Minibinder mutants against a Norzivirales coat protein

The target is a coat protein from Norzivirales, possibly a single domain of it.

Target sequence: MSLTINAKIFTADSFGVNAVGYLGPAHTLTLKDDVRLGRTAPKPTAVFSGVGRTSAKLTRTLTLTAALTTTGDCICDISVSMPVGAASADIDSILNDMGSFLSSASFKTHVKGQQISF

Starting minibinder: QNDDELQMEMFYNELGSLVGFFRQKGIGVVVNIALPGAYSSKEIEAEQDRTTEEIWDKFDAEQERKAANQ

All structures here are computed, and every outcome comes from comparing predicted complexes, with nothing measured.

The first mutant, I33K with E45F, is a poorer predicted binder than the starting design. It puts a charge on the binder's third strand and swaps a charge on its helix for an aromatic ring. Neither design settles into a reliable position on the target, so contacts cannot explain the difference. The start remains the best design so far.

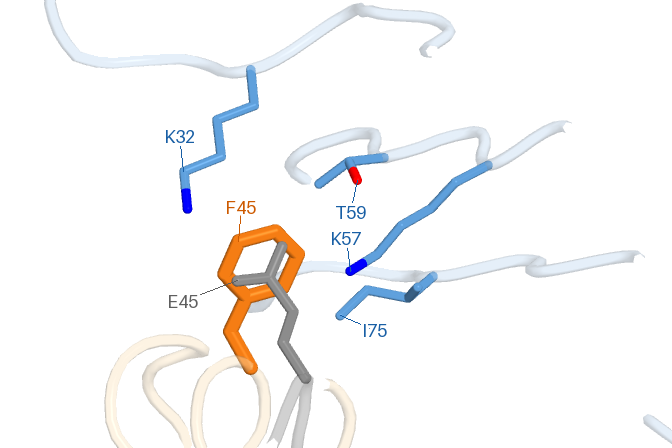
E45F near target Lys32, Lys57, Thr59 and Ile75, with the old side chain gray, the new one orange and the target's residues blue. Throughout, dashed lines are the polar contacts of just the one model drawn; the text goes by what most predictions agree on, which may be fewer bonds.

K25R with I27L also gives a poorer predicted binder. Both replacements are conservative, keeping a positive charge in a binder loop and an aliphatic side chain on the third strand. The placement remains uncertain and offers no explanation.

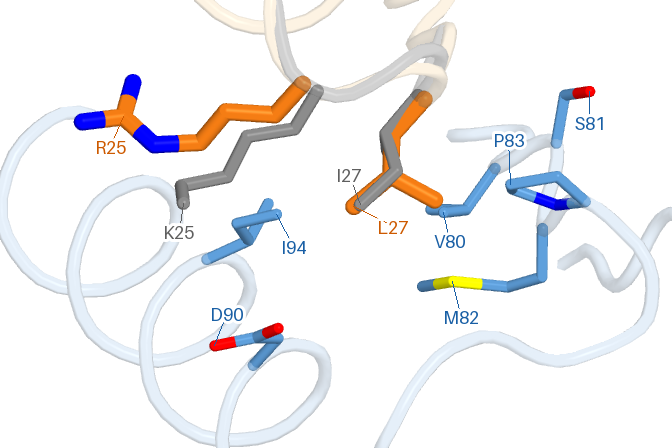
I27L and K25R with target Val80, Ser81, Met82, Pro83, Asp90 and Ile94.

Pairing I33F with S41Y makes the design a poorer predicted binder. Aromatic rings on the third strand and the helix add bulk, but no dependable binding arrangement emerges.

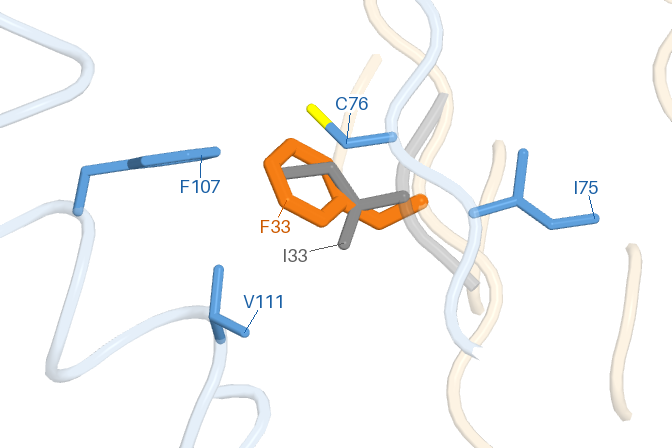
I33F with target Ile75, Cys76, Phe107 and Val111.

The mutant carrying K25R and P36E is a poorer predicted binder as well. Both replacements lie in binder loops, and the second trades a rigid proline for a flexible acid. With the complex still ill defined, the loss cannot be traced to either.

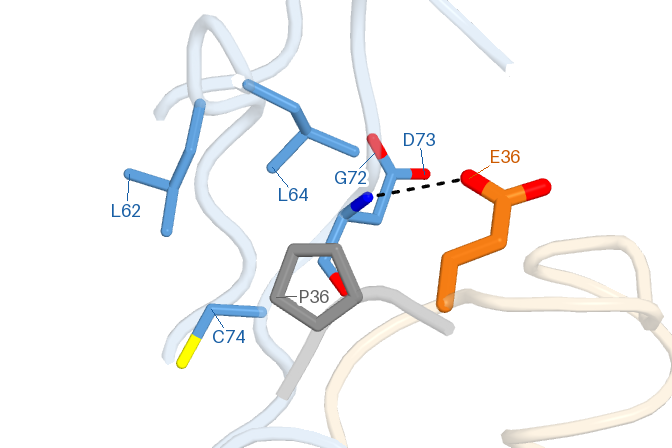
P36E with target Leu62, Leu64, Gly72, Asp73 and Cys74.

V30S and E45V together yield a poorer predicted binder. The third strand loses a valine, a residue well suited to strands, and the helix gains one, where it is generally less welcome. That may work against the binder's fold, though there are no trustworthy contacts to consult.

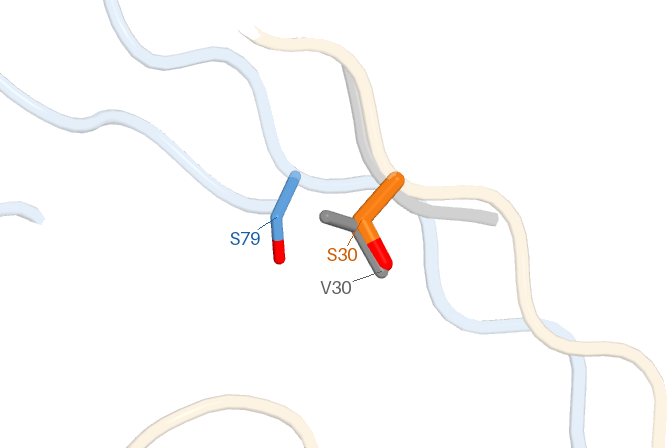
V30S beside target Ser79.

With L35I and Q48R, the design is again a poorer predicted binder than the start. One replacement moves the branch point of a loop side chain, and the other adds a positive charge to the helix. The docking stays too uncertain to say why this costs anything.

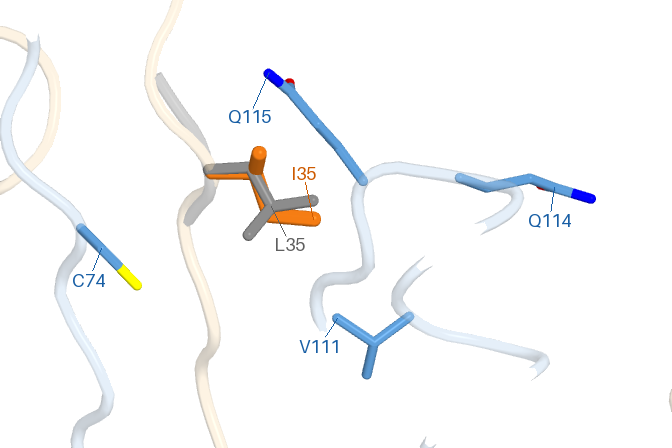
L35I with target Cys74, Val111, Gln114 and Gln115.

The next mutant, W56L with D60E, is a far better predicted binder, and both replacements are carried forward. The binder now takes up a well-defined position. The two residues sit a turn apart on its helix and face the target's strands. Leu56 rests against target Arg53 and Ser81. Glu60 lies against target Val51 and Ser81, forms a salt bridge with Arg53 and hydrogen-bonds to Ser81.

One plausible reading is that tryptophan is too bulky for the helix to lie against this surface, while leucine fits and the longer acid reaches its partners easily. The replacements arrive together, so neither can claim the gain alone.

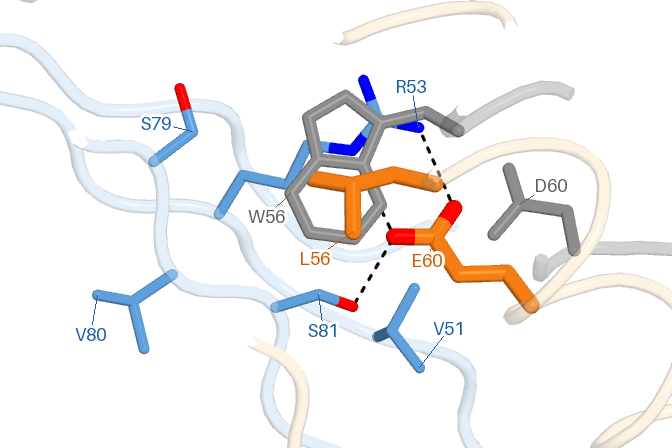
W56L and D60E with target Val51, Arg53, Ser79, Val80 and Ser81.

E14T with F21G is a poorer predicted binder than the best design so far. In a binder loop, Glu14 only grazes target Phe118, whereas Thr14 lies against Gln114. Position 21, on the second strand, hardly reaches target Ile94 as either phenylalanine or glycine. Elsewhere, binder Met8 loses target Met98, binder Val29 loses Ile94, and binder Ile27 trades Ala86 for Met82. Glycine may loosen the binder's own sheet, which would make Phe21 useful despite its slight contact with the target.

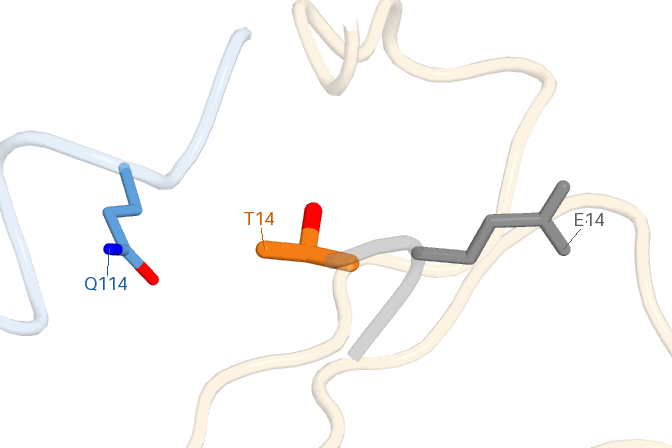
E14T near target Gln114, with the old binder laid onto the new pose.

Combining V30K with E60D, which restores the original aspartate, produces a poorer predicted binder. On the third strand, Lys30 keeps the backbone hydrogen bond that Val30 makes with target Ser79. Asp60 keeps the Arg53 salt bridge, the Val51 contact and the Ser81 hydrogen bond, but no longer packs against Ser81. Binder Phe22 and Ile27 also lose some contacts with target Ser93, Ala86 and Asp90, although Ile27 gains Met82 and binder Leu56 gains Ser79. The cause could be the shorter acid, the loss of a strand-favoring valine, or both.

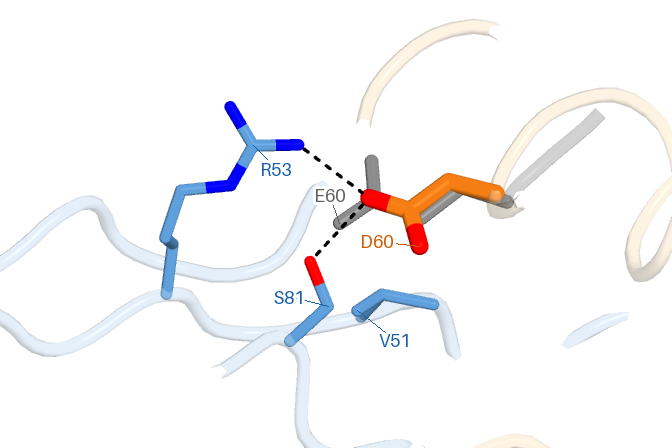
E60D with target Val51, Arg53 and Ser81.

K25I with E45Q is neither a better nor a poorer predicted binder, and is not kept. Two salt bridges disappear, from binder Lys25 to target Asp90 and from binder Glu45 to target Lys57. Ile25 still touches Asp90 and adds Ile94, while Gln45 retains the contact with target Ile75. These charge pairs may contribute little, as is common where water competes for them, or the new packing may compensate.

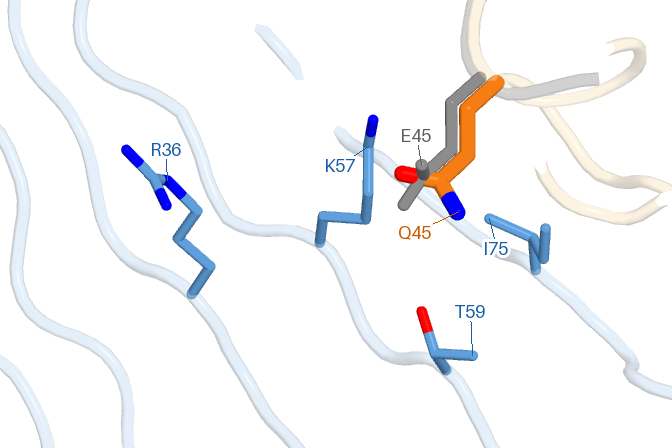
E45Q with target Arg36, Lys57, Thr59 and Ile75.

D4N with E9D is a better predicted binder and becomes the best design so far. Asp4, in a loop near the binder's N terminus, has no consistent partner, while Asn4 hydrogen-bonds to target Asp97. Removing a negative charge beside an acidic residue and supplying a hydrogen-bond donor makes chemical sense. Position 9, on the first strand, makes no lasting contact as either acid.

The neighboring residues shift too. Binder Leu6 gains target Phe101, and binder Met8 moves from Met98 to Phe107 and His110, while contacts with Ser93 and Ala86 are lost. D4N offers the more direct explanation, but it is not tested alone.

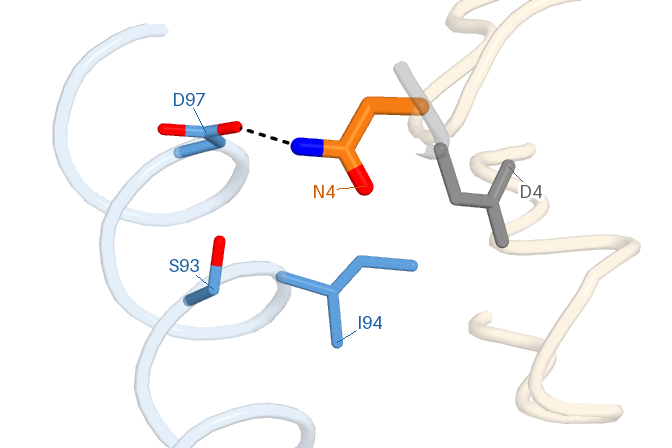
D4N with target Ser93, Ile94 and Asp97, with the old binder laid onto the new pose.

Adding G20L and I44V makes a better predicted binder again, and both are retained. Gly20, on the second strand, only brushes target Ile94 and Met98. Leu20 packs against Phe101 and Phe107, two aromatic residues in the target's helices. On the binder's helix, Val44 touches target Ile75 just as Ile44 does. Binder Leu6 shifts from target Met98 and Phe101 to Ile94 and Asp97, binder Met8 lets go of Phe107, and binder Tyr12 reaches Gln114.

Leucine probably helps by covering a hydrophobic patch that glycine cannot reach, and it may also steady the strand. A contribution from Val44 cannot be excluded.

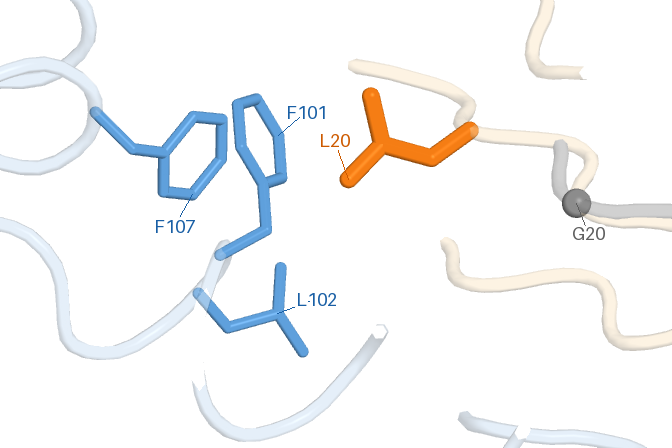
G20L with target Phe101, Leu102 and Phe107, with the old binder laid onto the new pose.

The mutant with M8V and E45G is about level with the best design so far as a predicted binder, and is set aside. Val8, on the first strand, loses methionine's contact with target Phe101. Gly45 gives up the Lys57 salt bridge and has only marginal contact with target Lys57 and Ile75. Binder Val31 picks up target Met98 and Leu102, and binder Gln48 packs against Ile75, which may offset the losses. Once more, the bridge to Lys57 looks dispensable.

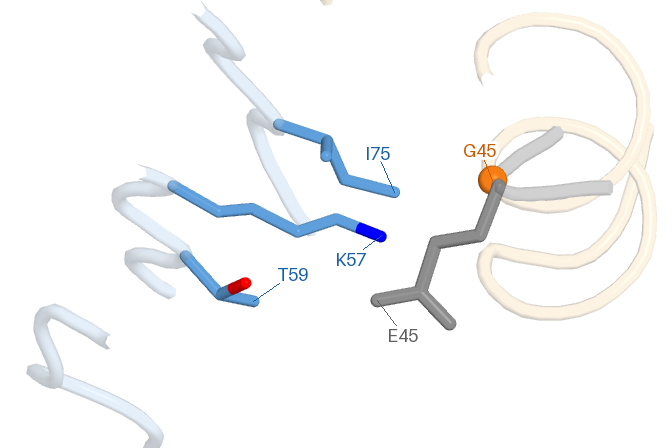
E45G with target Lys57, Thr59 and Ile75.

K25Y with G26I leaves predicted binding essentially unchanged, so neither is adopted. In this binder loop, Tyr25 stays against target Asp90 without lysine's salt bridge. Ile26 packs against target Pro83, which Gly26 scarcely reaches. Toward the end of the binder's helix, Glu64 exchanges its contact with target Phe48 for a hydrogen bond to the Ala46 backbone, and Ala67 gains target Val47. The added contacts bring no net benefit.

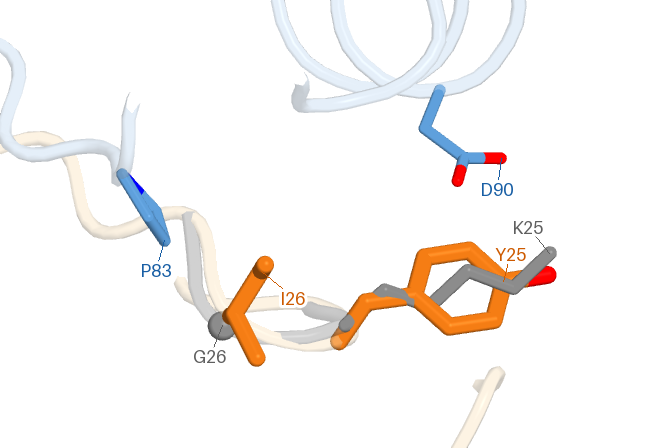
G26I and K25Y with target Pro83 and Asp90.

L6K together with E64V is a poorer predicted binder. Leu6, in the N-terminal loop, lies against target Ile94 and Asp97, but Lys6 finds no stable partner, even with that aspartate available. On the helix, Val64 keeps the contact Glu64 makes with target Phe48. The first strand also rearranges: binder Met8 loses target Phe101, Met10 moves from His110 to Phe101, and Tyr12 moves from Gln114 to His110. Losing the leucine's hydrophobic contact is the likelier cause, although valine could also weaken the helix.

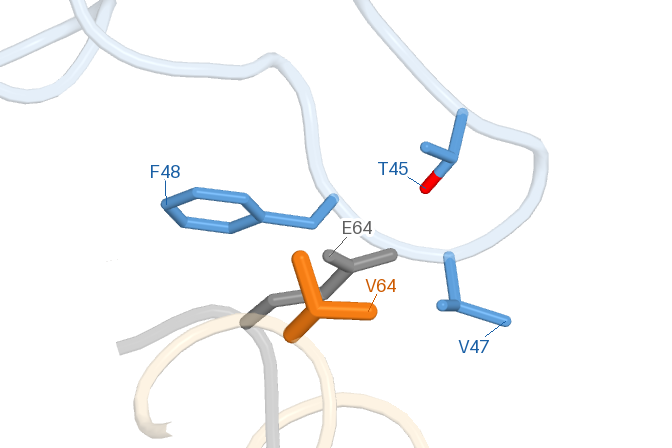
E64V with target Thr45, Val47 and Phe48.

M8I with K25N makes no appreciable difference to predicted binding and is not carried forward. Like valine, isoleucine at binder position 8 fails to hold target Phe101. Asn25 touches target Asp90 without a salt bridge, and binder Val29 loses target Ile78. Binder Leu20 and Phe22 also cover Phe101, which may explain why Met8 can be spared.

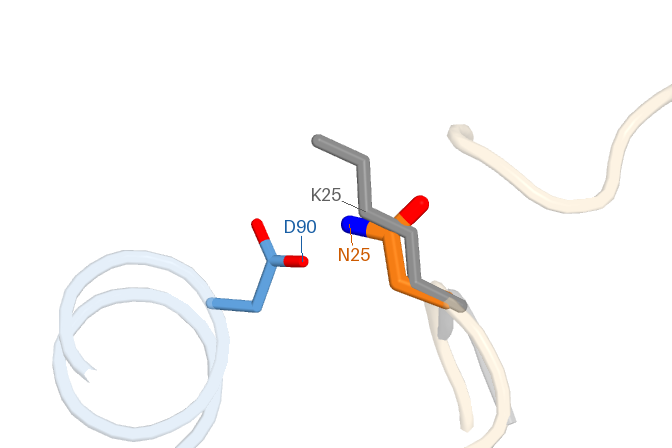
K25N beside target Asp90.

With L56F and E60D, the mutant is a comparable predicted binder, and the best design so far stands. Phe56 keeps leucine's contacts with target Arg53 and Ser81 and adds Ser79 and Val80. Asp60 again preserves the salt bridge and hydrogen bond while losing its packing against Ser81. The broader ring may make up for the shorter acid, or the acid's length may matter little. Position 56 can evidently hold an aromatic ring, and glutamate at 60 is not essential, which hints that removing tryptophan matters in the earlier large gain.

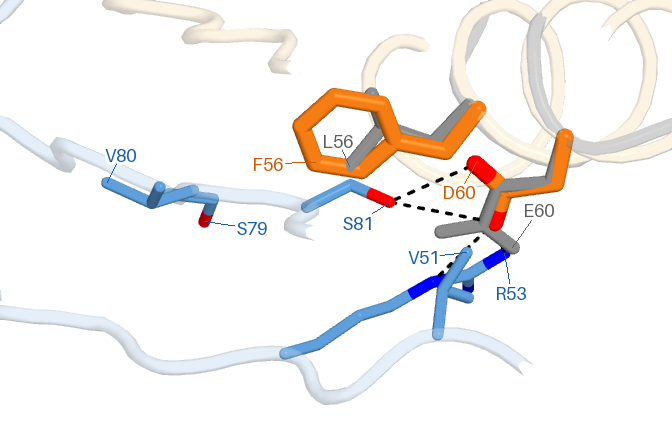
E60D and L56F with target Val51, Arg53, Ser79, Val80 and Ser81.

The best design overall carries D4N, E9D, G20L, I44V, W56L and D60E. It is a far better predicted binder than the start, and its interface is modelled with confidence.

Final sequence: QNDNELQMDMFYNELGSLVLFFRQKGIGVVVNIALPGAYSSKEVEAEQDRTTEEILDKFEAEQERKAANQ

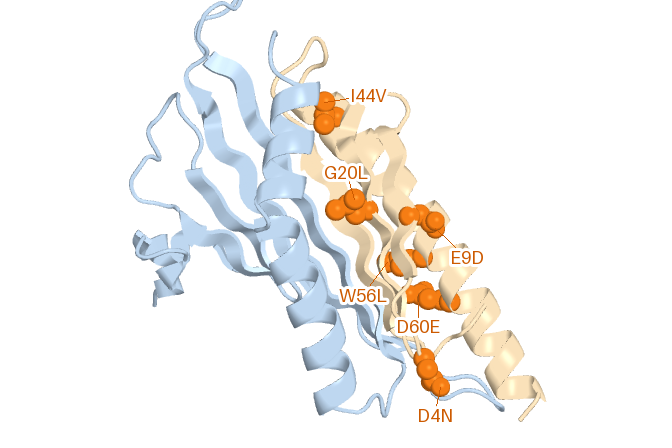
The whole final complex, with the target pale blue, the binder pale orange and the side chains that differ from the start as orange spheres.

The predictions favor a binder that pairs with a target strand and covers the surfaces on either side. The backbones of binder Gly28, Val30, Asn32 and Ala34 hydrogen-bond to target Ser81, Ser79, Asp77 and Ile75. On one side, hydrophobic side chains meet the target's helices: binder Leu6, Phe22, Ile27 and Val29 gather around Ile94, while Leu18, Leu20 and Ile33 cover Phe107, with Leu20 and Phe22 also on Phe101. On the other side, the binder's helix lies along the target's strands. There the predictions favor leucine or phenylalanine at 56 and an acid at 60, with Glu53 and Asp57 also pairing with target Arg53. A neutral amide at binder position 4, near target Asp97, appears preferable to an acid, although its hydrogen bond is not a steady feature of the final complex.

Binder positions 8, 25 and 45 accept several replacements in the modelled complex, and the salt bridges to target Asp90 and Lys57 seem optional. The predictions argue against tryptophan at 56, glycine at 20 or 21, and lysine at 6 or 30, with the caution that each is judged alongside a second replacement.